# A nanobody against the helices and strand edge of a GYD domain

How do you grip a surface that offers charges, hydrocarbon and bare backbone side by side? Each charged or polar group gives up water when a partner covers it, so the partner has to offer something in return. That is our problem on a bacterial GYD domain-containing protein, where a helix turns through a pair of glycines into a strand.

Here is the target: MSVFFMFGKYTSRSVREISPEHTRKILEIVGDIGGKVKEMYAVMGAYDLVLVVEFPNLAQALQASVSISRELDISFSTMPALPIEEFDRLVGKS

And here is our starting nanobody: EVQLVESGGGVVQPGRSLRLSCAASGFIISKKAMHWVRQAPGKGLEWIGNIYAVGQTEYNPSLKSLVTISRDDSTNTLYLQMNSLRAEDTAIYYCAKQTGSYPDADPLELLGYWGKGTLVTVSS

The predicted pose of the binder on its target:
Amino acid sequence: MSVFFMFGKYTSRSVREISPEHTRKILEIVGDIGGKVKEMYAVMGAYDLVLVVEFPNLAQALQASVSISRELDISFSTMPALPIEEFDRLVGKS
Amino acid sequence: EVQLVESGGGVVQPGRSLRLSCAASGFIISKKAMHWVRQAPGKGLEWIGNIYAVGQTEYNPSLKSLVTISRDDSTNTLYLQMNSLRAEDTAIYYCAKQTGSYPDADPLELLGYWGKGTLVTVSS
Repeated sequence: MSVFFMFGKYTSRSVREISPEHTRKILEIVGDIGGKVKEMYAVMGAYDLVLVVEFPNLAQALQASVSISRELDISFSTMPALPIEEFDRLVGKS
Repeated sequence: EVQLVESGGGVVQPGRSLRLSCAASGFIISKKAMHWVRQAPGKGLEWIGNIYAVGQTEYNPSLKSLVTISRDDSTNTLYLQMNSLRAEDTAIYYCAKQTGSYPDADPLELLGYWGKGTLVTVSS
């Protein structure tokens, strides 16, 4: 399982339809693809929503991003991430 | 309207194999995480396993060597293959559709839609 940070921004259209139903649908789509939502936050600033998710690989993370965007009209900026301990192990000799 | 209809239950001798079916309607089974659950007489619900939309499966560790979950996307049908059946496998078997993905949730807590179940009796 790999970690991904998904930064979401509502469009002017999707902001009018914000409801707990959006949260449920996001969780359902992620779960159907084999992802696990570790954390989910409403945030302020450049983004409106942050998900910390695990997926088996990049393909599932891309599939989830596209599926949520299509169904809910939420724009995602998605980035793979490593736990800091794993990063330190990989580069610790530098 | 989500509907799940299990079939293939009945009386079977110990040591035999049995394949259960779950016909799904109201959604596309290959786009959803689907589960099998059983309940033995006088016992609680026992999660058997699941298949994700991408086709990867997970199983209850205590049952992993005895069961296989598969699906046929062309018929929108979920299957449970059970091998080397024992008397303790006597139960009502349910298929269920997942509706959540909360971390550390019991798999049973994620299941929003259930079939009516099919009875399997393992008896000599």

The structures and binding changes we discuss all come from a computational model judging predicted interfaces, and none is measured. Residues are numbered sequentially along each chain. Every mutation is made in the nanobody, on the best design so far, which I call the reference.

## CDR2 and the target's helices

We begin with Ala53Arg, in CDR2. The starting nanobody has no reliable placement on the target, so we cannot say what the alanine touches. Computed for Ala53Arg: tighter binding.

The arginine forms salt bridges with target Asp32 and Glu71, hydrogen-bonds to Ser67 and rests against Asp32 and Ile33, while its backbone pairs with that of Asp32. A long, positive side chain plausibly anchors the loop among these acids. This becomes our reference.

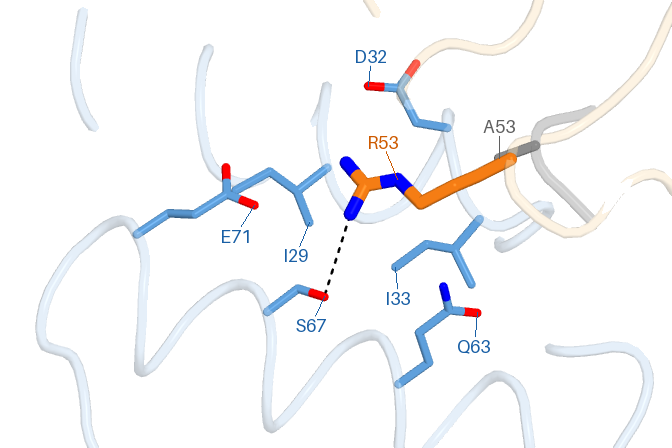
Ala53Arg, with the old side chain gray, the new one orange, and target residues including Asp32, Ile33, Ser67 and Glu71 blue. Throughout, dashed lines are the polar contacts of just the one model drawn; only those that persist from model to model count as bonds in the text.

Arg53Thr exchanges that arginine, with its links to target Asp32, Ser67 and Glu71, for a short polar residue. Given Arg53Thr, the model would expect diminished binding. No dependable pose emerges, probably because threonine has neither the reach nor the charge for those salt bridges. We keep the arginine.

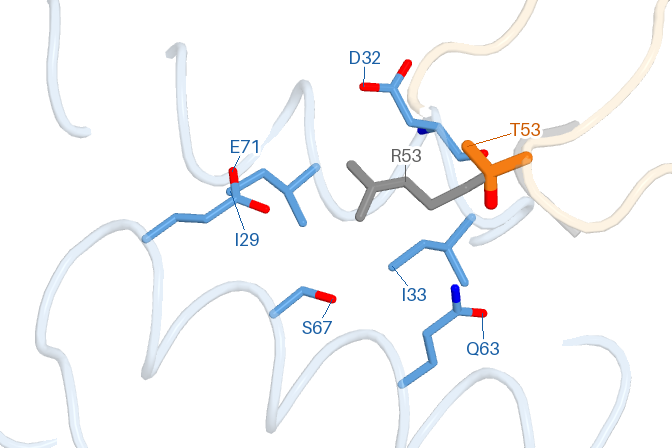
Arg53Thr laid onto the reference pose, near target Asp32, Ser67 and Glu71.

## CDR3 and the strand edge

Now take Ser101Asp, in CDR3, where the serine hydrogen-bonds to the backbone of target Gly35 and Val37. With Ser101Asp, the binder is predicted to bind far less avidly, and the model cannot settle on a placement. Aspartate's side chain cannot donate a hydrogen bond, and its charge may be unwelcome beside backbone carbonyls.

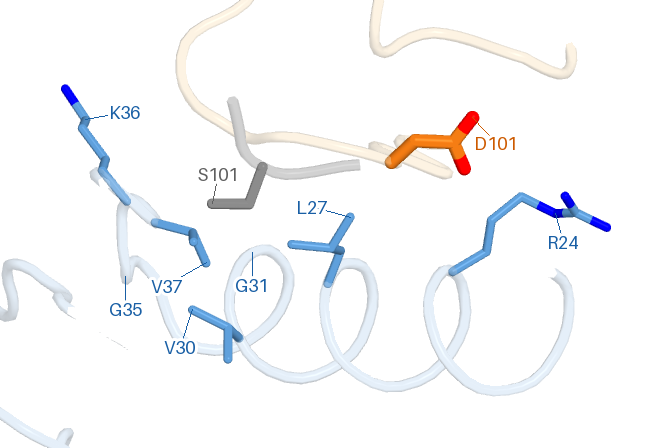
Ser101Asp laid onto the reference pose, near target Leu27, Gly35 and Val37.

Next door, Tyr102Val replaces a ring that leans on target Leu27. Computed for Tyr102Val: essentially unaltered binding. The valine only grazes target Val37, while binder Ala33 gains contact with target Asp32, and binder Val54 with target Gln60. Those gains may offset the missing ring. The reference retains its tyrosine.

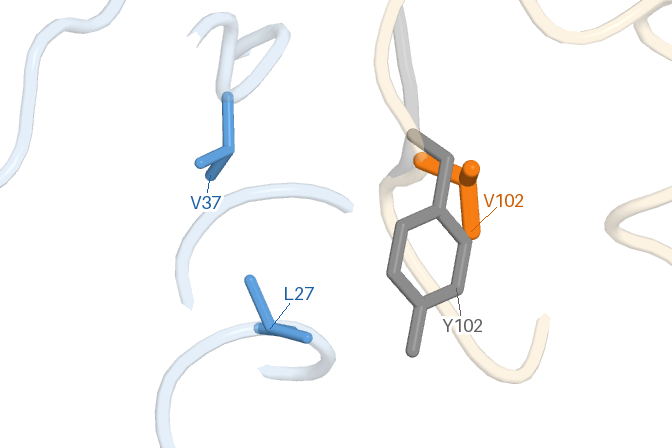
Tyr102Val beside target Leu27 and Val37.

## Around the helix end and the glycine turn

Back in CDR2, Val54Leu lengthens a side chain that just brushes target Gln60 and Gln63. Given Val54Leu, the model would expect improved binding.

Leucine settles against both glutamines and target Ile33, and binder Ala33 gains packing against target Asp32. The extra carbon seems to close a gap without adding a polar group that needs a partner. Our reference now carries Ala53Arg + Val54Leu.

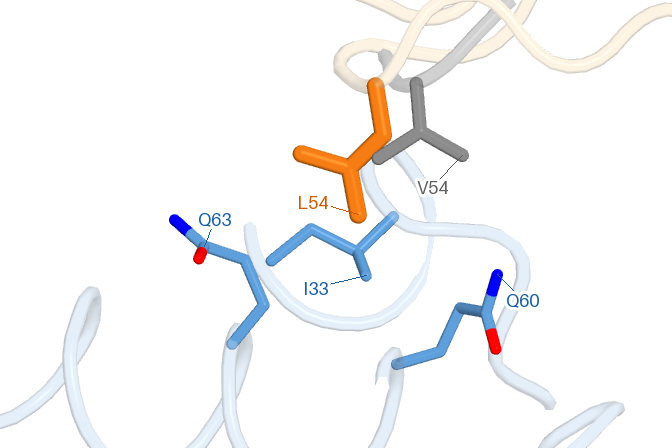
Val54Leu beside target Ile33, Gln60 and Gln63.

In CDR1, Ala33His changes a residue that sits against target Asp32 and hydrogen-bonds to it through the nanobody backbone. With Ala33His, the modelled binder holds the target far less avidly. No trustworthy pose remains to inspect, but a ring may simply not fit where a methyl group lies so close to the helix.

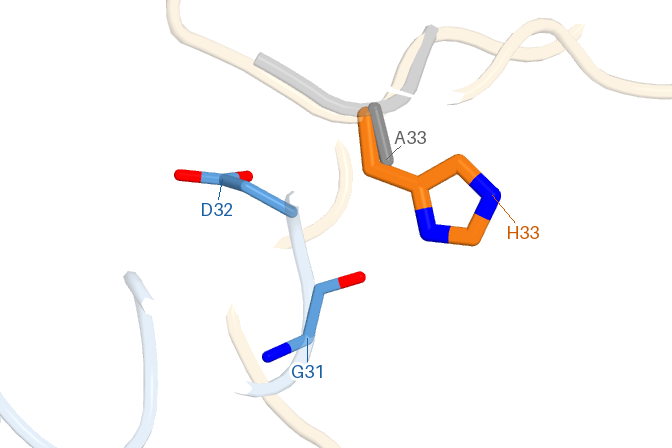
Ala33His laid onto the reference pose, beside target Gly31 and Asp32.

Gln98Arg alters a CDR3 glutamine that hydrogen-bonds to the backbone of target Gly31. Computed for Gln98Arg: weaker binding. Arginine lies against Gly31 without making that bond, and binder Pro103 loses contact with target Lys36. The shorter amide is probably better placed to meet the backbone.

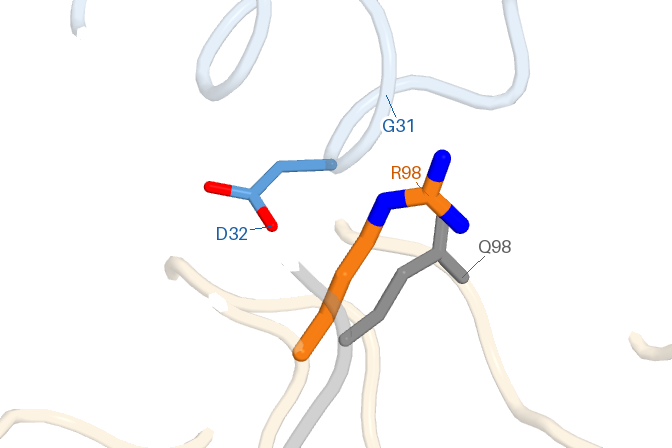
Gln98Arg beside target Gly31 and Asp32.

Tyr52Ser takes away a CDR2 ring that covers target Ile33 and Gly34. Here the model would expect diminished binding.

Serine scarcely reaches target Asp32 and Ile33. Two salt bridges disappear, binder Arg53 to target Asp32 and binder Lys97 to target Glu28. Binder Ser101 shifts its bond from target Leu27 to Gly35, and binder Tyr102 gains contact with Leu27. Glycine leaves room for a flat ring, which may help position the whole interface.

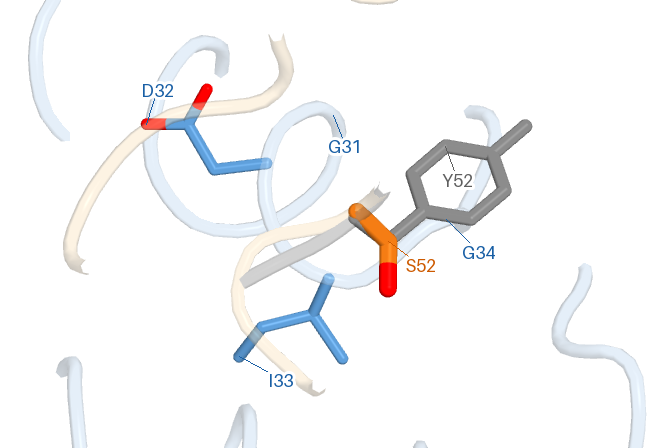
Tyr52Ser beside target Asp32, Ile33 and Gly34.

Arg53Tyr puts a ring in place of the arginine that bridges target Asp32 and Glu71 and touches Ile33. With Arg53Tyr, the binder is expected to bind far less avidly, and it finds no convincing pose. Taken with threonine, this suggests that neither bulk nor a hydroxyl substitutes for a positive charge on a flexible arm.

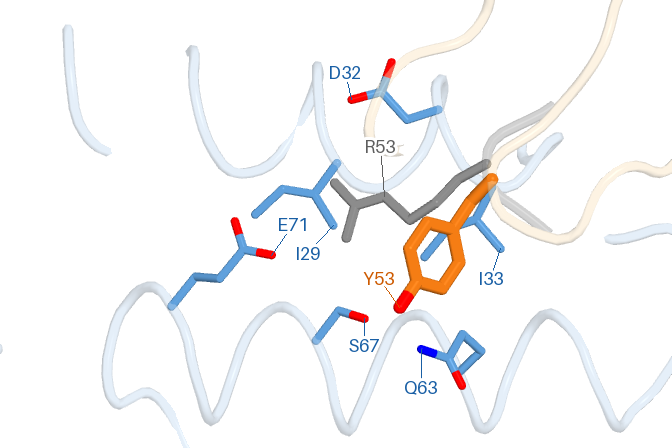
Arg53Tyr laid onto the reference pose, near target Asp32, Ile33 and Glu71.

## Exposed backbone and the acidic helix face

Ser101Thr adds a methyl group. In the current reference, the serine bonds to the backbone of target Leu27, and its own backbone pairs with that of target Val37. Computed for Ser101Thr: weaker binding.

Threonine touches target Val30, Gly31 and Val37 and bonds to the Gly35 backbone instead, while binder Pro103 leaves target Lys36. The added packing apparently does not repay the loss of the original hydrogen bonds.

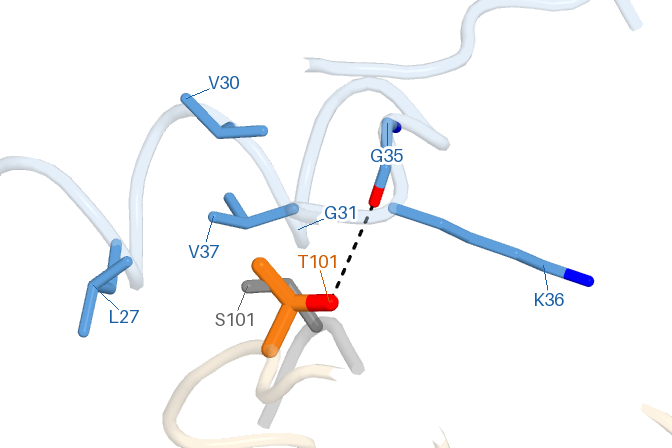
Ser101Thr among target Leu27, Val30, Gly31, Gly35 and Val37.

Lys32Tyr replaces a CDR1 lysine that forms salt bridges with target Glu28 and Asp32, one helical turn apart. Given Lys32Tyr, the model would expect greatly diminished binding.

Tyrosine still touches Asp32 but cannot balance either charge. Binder Lys97 also loses its bridge to target Glu28, and binder Ser101 trades its bonds to target Leu27 and Val37 for one to Gly35. The lysine likely steadies contacts well beyond its own.

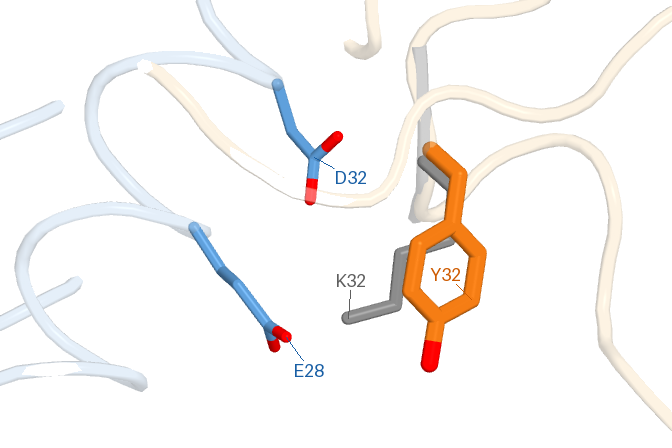
Lys32Tyr beside target Glu28 and Asp32.

We return to Ser101Asp, now with Leu54 in the binder and the serine bonded to target Leu27 and Val37. With this mutation, the binder is again predicted to bind far less avidly.

This time we have a pose, in which aspartate hardly meets Leu27. Binder Arg53 loses its bridge to target Asp32, and binder Pro103 its contact with target Lys38. Taking a carboxylate out of water here appears costly in both backgrounds.

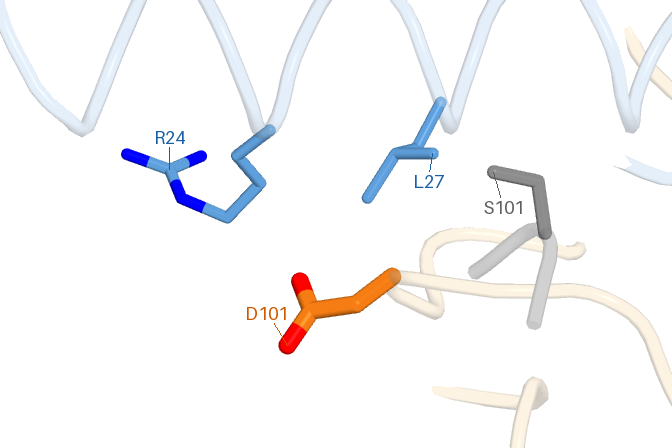
Ser101Asp near target Arg24 and Leu27, with the reference laid onto the new pose.

Ser101Gln offers a longer, neutral side chain at the same contacts with target Leu27 and Val37. Computed for Ser101Gln: weaker binding. Glutamine lies along target Gly31 and Lys36 and bonds to the Gly35 backbone, while binder Pro103 comes away from Lys36. It can donate a hydrogen bond, but seems too long to reproduce serine's geometry.

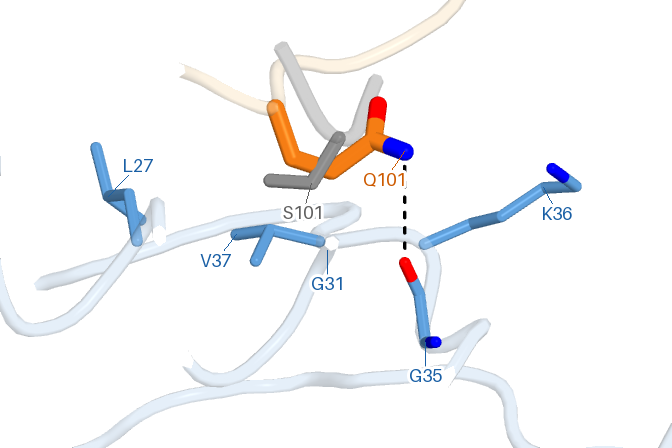
Ser101Gln among target Gly31, Gly35 and Lys36.

Ser101Met swaps the hydroxyl that bonds to target Leu27 for a flexible, nonpolar chain. Given Ser101Met, the model would expect diminished binding.

Methionine touches target Gly31 and Lys36 with no hydrogen bond. Binder Ala33 loses its packing and binder Arg53 its salt bridge at target Asp32, and the bridge from binder Lys97 to target Glu28 goes too. Together, these replacements suggest a niche for a small, unbranched donor, and serine stays.

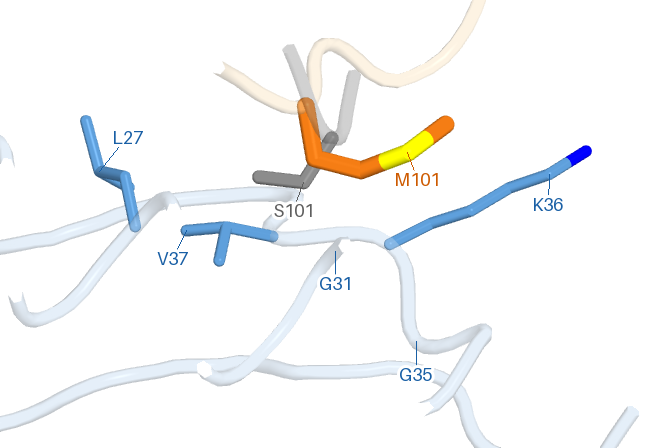
Ser101Met among target Leu27, Gly31 and Lys36.

## The turn, the strand and the rim

Tyr52Gln puts an amide where the ring covers target Ile33 and Gly34. With Tyr52Gln, the binder is computed to bind far less avidly.

Glutamine keeps only the Gly34 contact. Binder Arg53 loses its bridge to target Asp32, and binder Pro103 slips off target Lys36. Again the broad ring seems to matter, though the contacts do not explain why glutamine fares worse than serine.

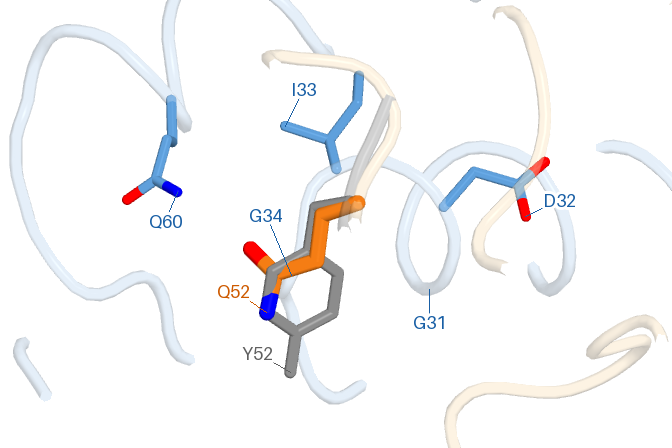
Tyr52Gln beside target Asp32, Ile33 and Gly34.

Tyr102Arg changes a residue that, in this reference, only skims target Lys36 and Val37. Computed for Tyr102Arg: weaker binding.

Arginine makes slight contact with Val37. Binder Ser101 exchanges its usual bonds for side-chain bonds to the backbone of target Gly35 and Val37, and binder Pro103 loses target Lys36. Since valine is tolerated in the earlier background, the trouble may be positive charge near the strand's lysines.

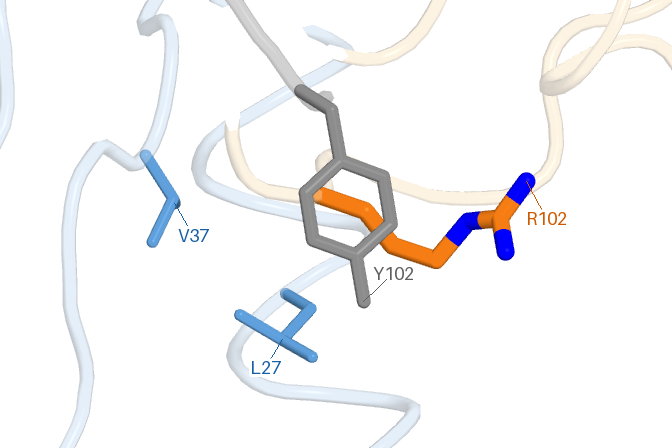
Tyr102Arg beside target Leu27 and Val37.

Pro103Glu replaces the CDR3 proline that rests against target Lys36 and Lys38. Given Pro103Glu, the model would expect greatly improved binding.

Glutamate keeps both contacts, adds a salt bridge to Lys38, and pairs its backbone with that of target Val37. Binder Ser101 gains packing against target Val30, and binder Tyr102 against target Leu27 and Val37. Unlike proline, glutamate has a backbone NH to donate, so charge and backbone may both contribute, apparently outweighing the like charge of nearby target Glu54. We carry this mutation forward.

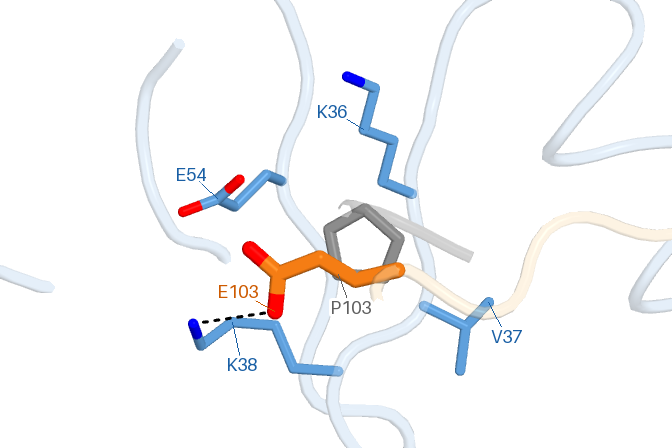
Pro103Glu among target Lys36, Val37, Lys38 and Glu54.

Gln56Asn shortens a CDR2 residue in light contact with target Gln60. With Gln56Asn, the model suggests, the binder may well bind much as before. Asparagine makes no lasting contact with the target, so this position probably contributes little. The reference keeps its glutamine.

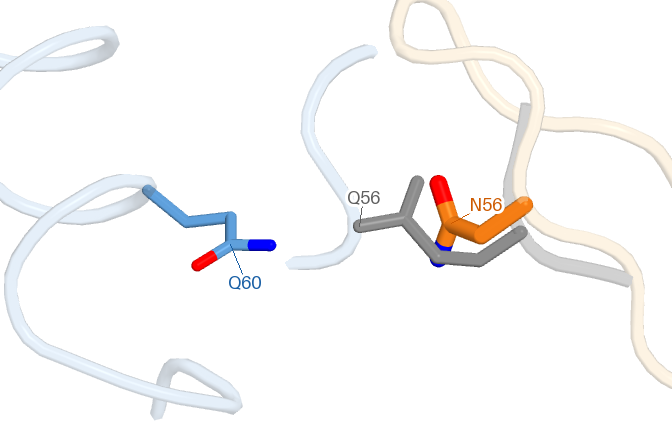
Gln56Asn near target Gln60.

## The whole interface

Our best design is Ala53Arg + Val54Leu + Pro103Glu. It is predicted to bind far better than the start, with moderate confidence in the modelled interface.

Here is its sequence: EVQLVESGGGVVQPGRSLRLSCAASGFIISKKAMHWVRQAPGKGLEWIGNIYRLGQTEYNPSLKSLVTISRDDSTNTLYLQMNSLRAEDTAIYYCAKQTGSYEDADPLELLGYWGKGTLVTVSS

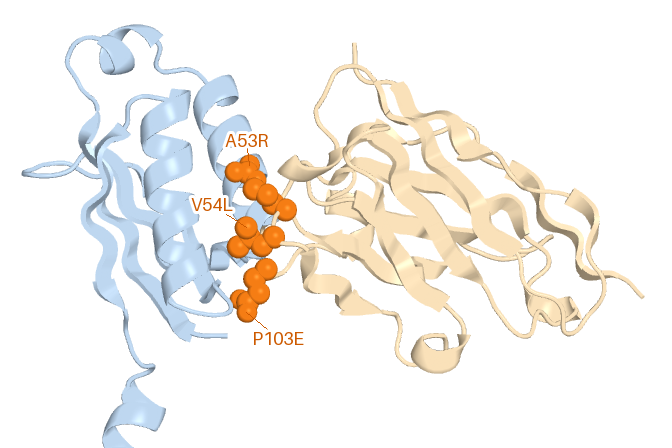
The whole complex, with the target pale blue, the nanobody pale orange, and the side chains from Ala53Arg + Val54Leu + Pro103Glu as orange spheres.

So what does this target want? The predictions favor charges matched region by region. Positive binder residues Lys32, Arg53 and Lys97 meet the acidic helix at target Glu28 and Asp32, while binder Glu103 meets target Lys38 on the strand.

They also favor a close fit to the target's backbone. On the binder, that means a small residue at 33, glutamine at 98, serine at 101, and a backbone at 103 that can pair with the strand. An aromatic ring at 52 covers the glycine turn, and leucine at 54 reaches the neighboring helix. Binder positions 56 and 102 look more forgiving, accepting asparagine and valine respectively.

The predictions argue against removing the binder's positive charge at 32 or 53, losing the ring at 52, crowding 33, or placing arginine at 98 or 102. They also disfavor every larger residue tried at 101, and aspartate most of all.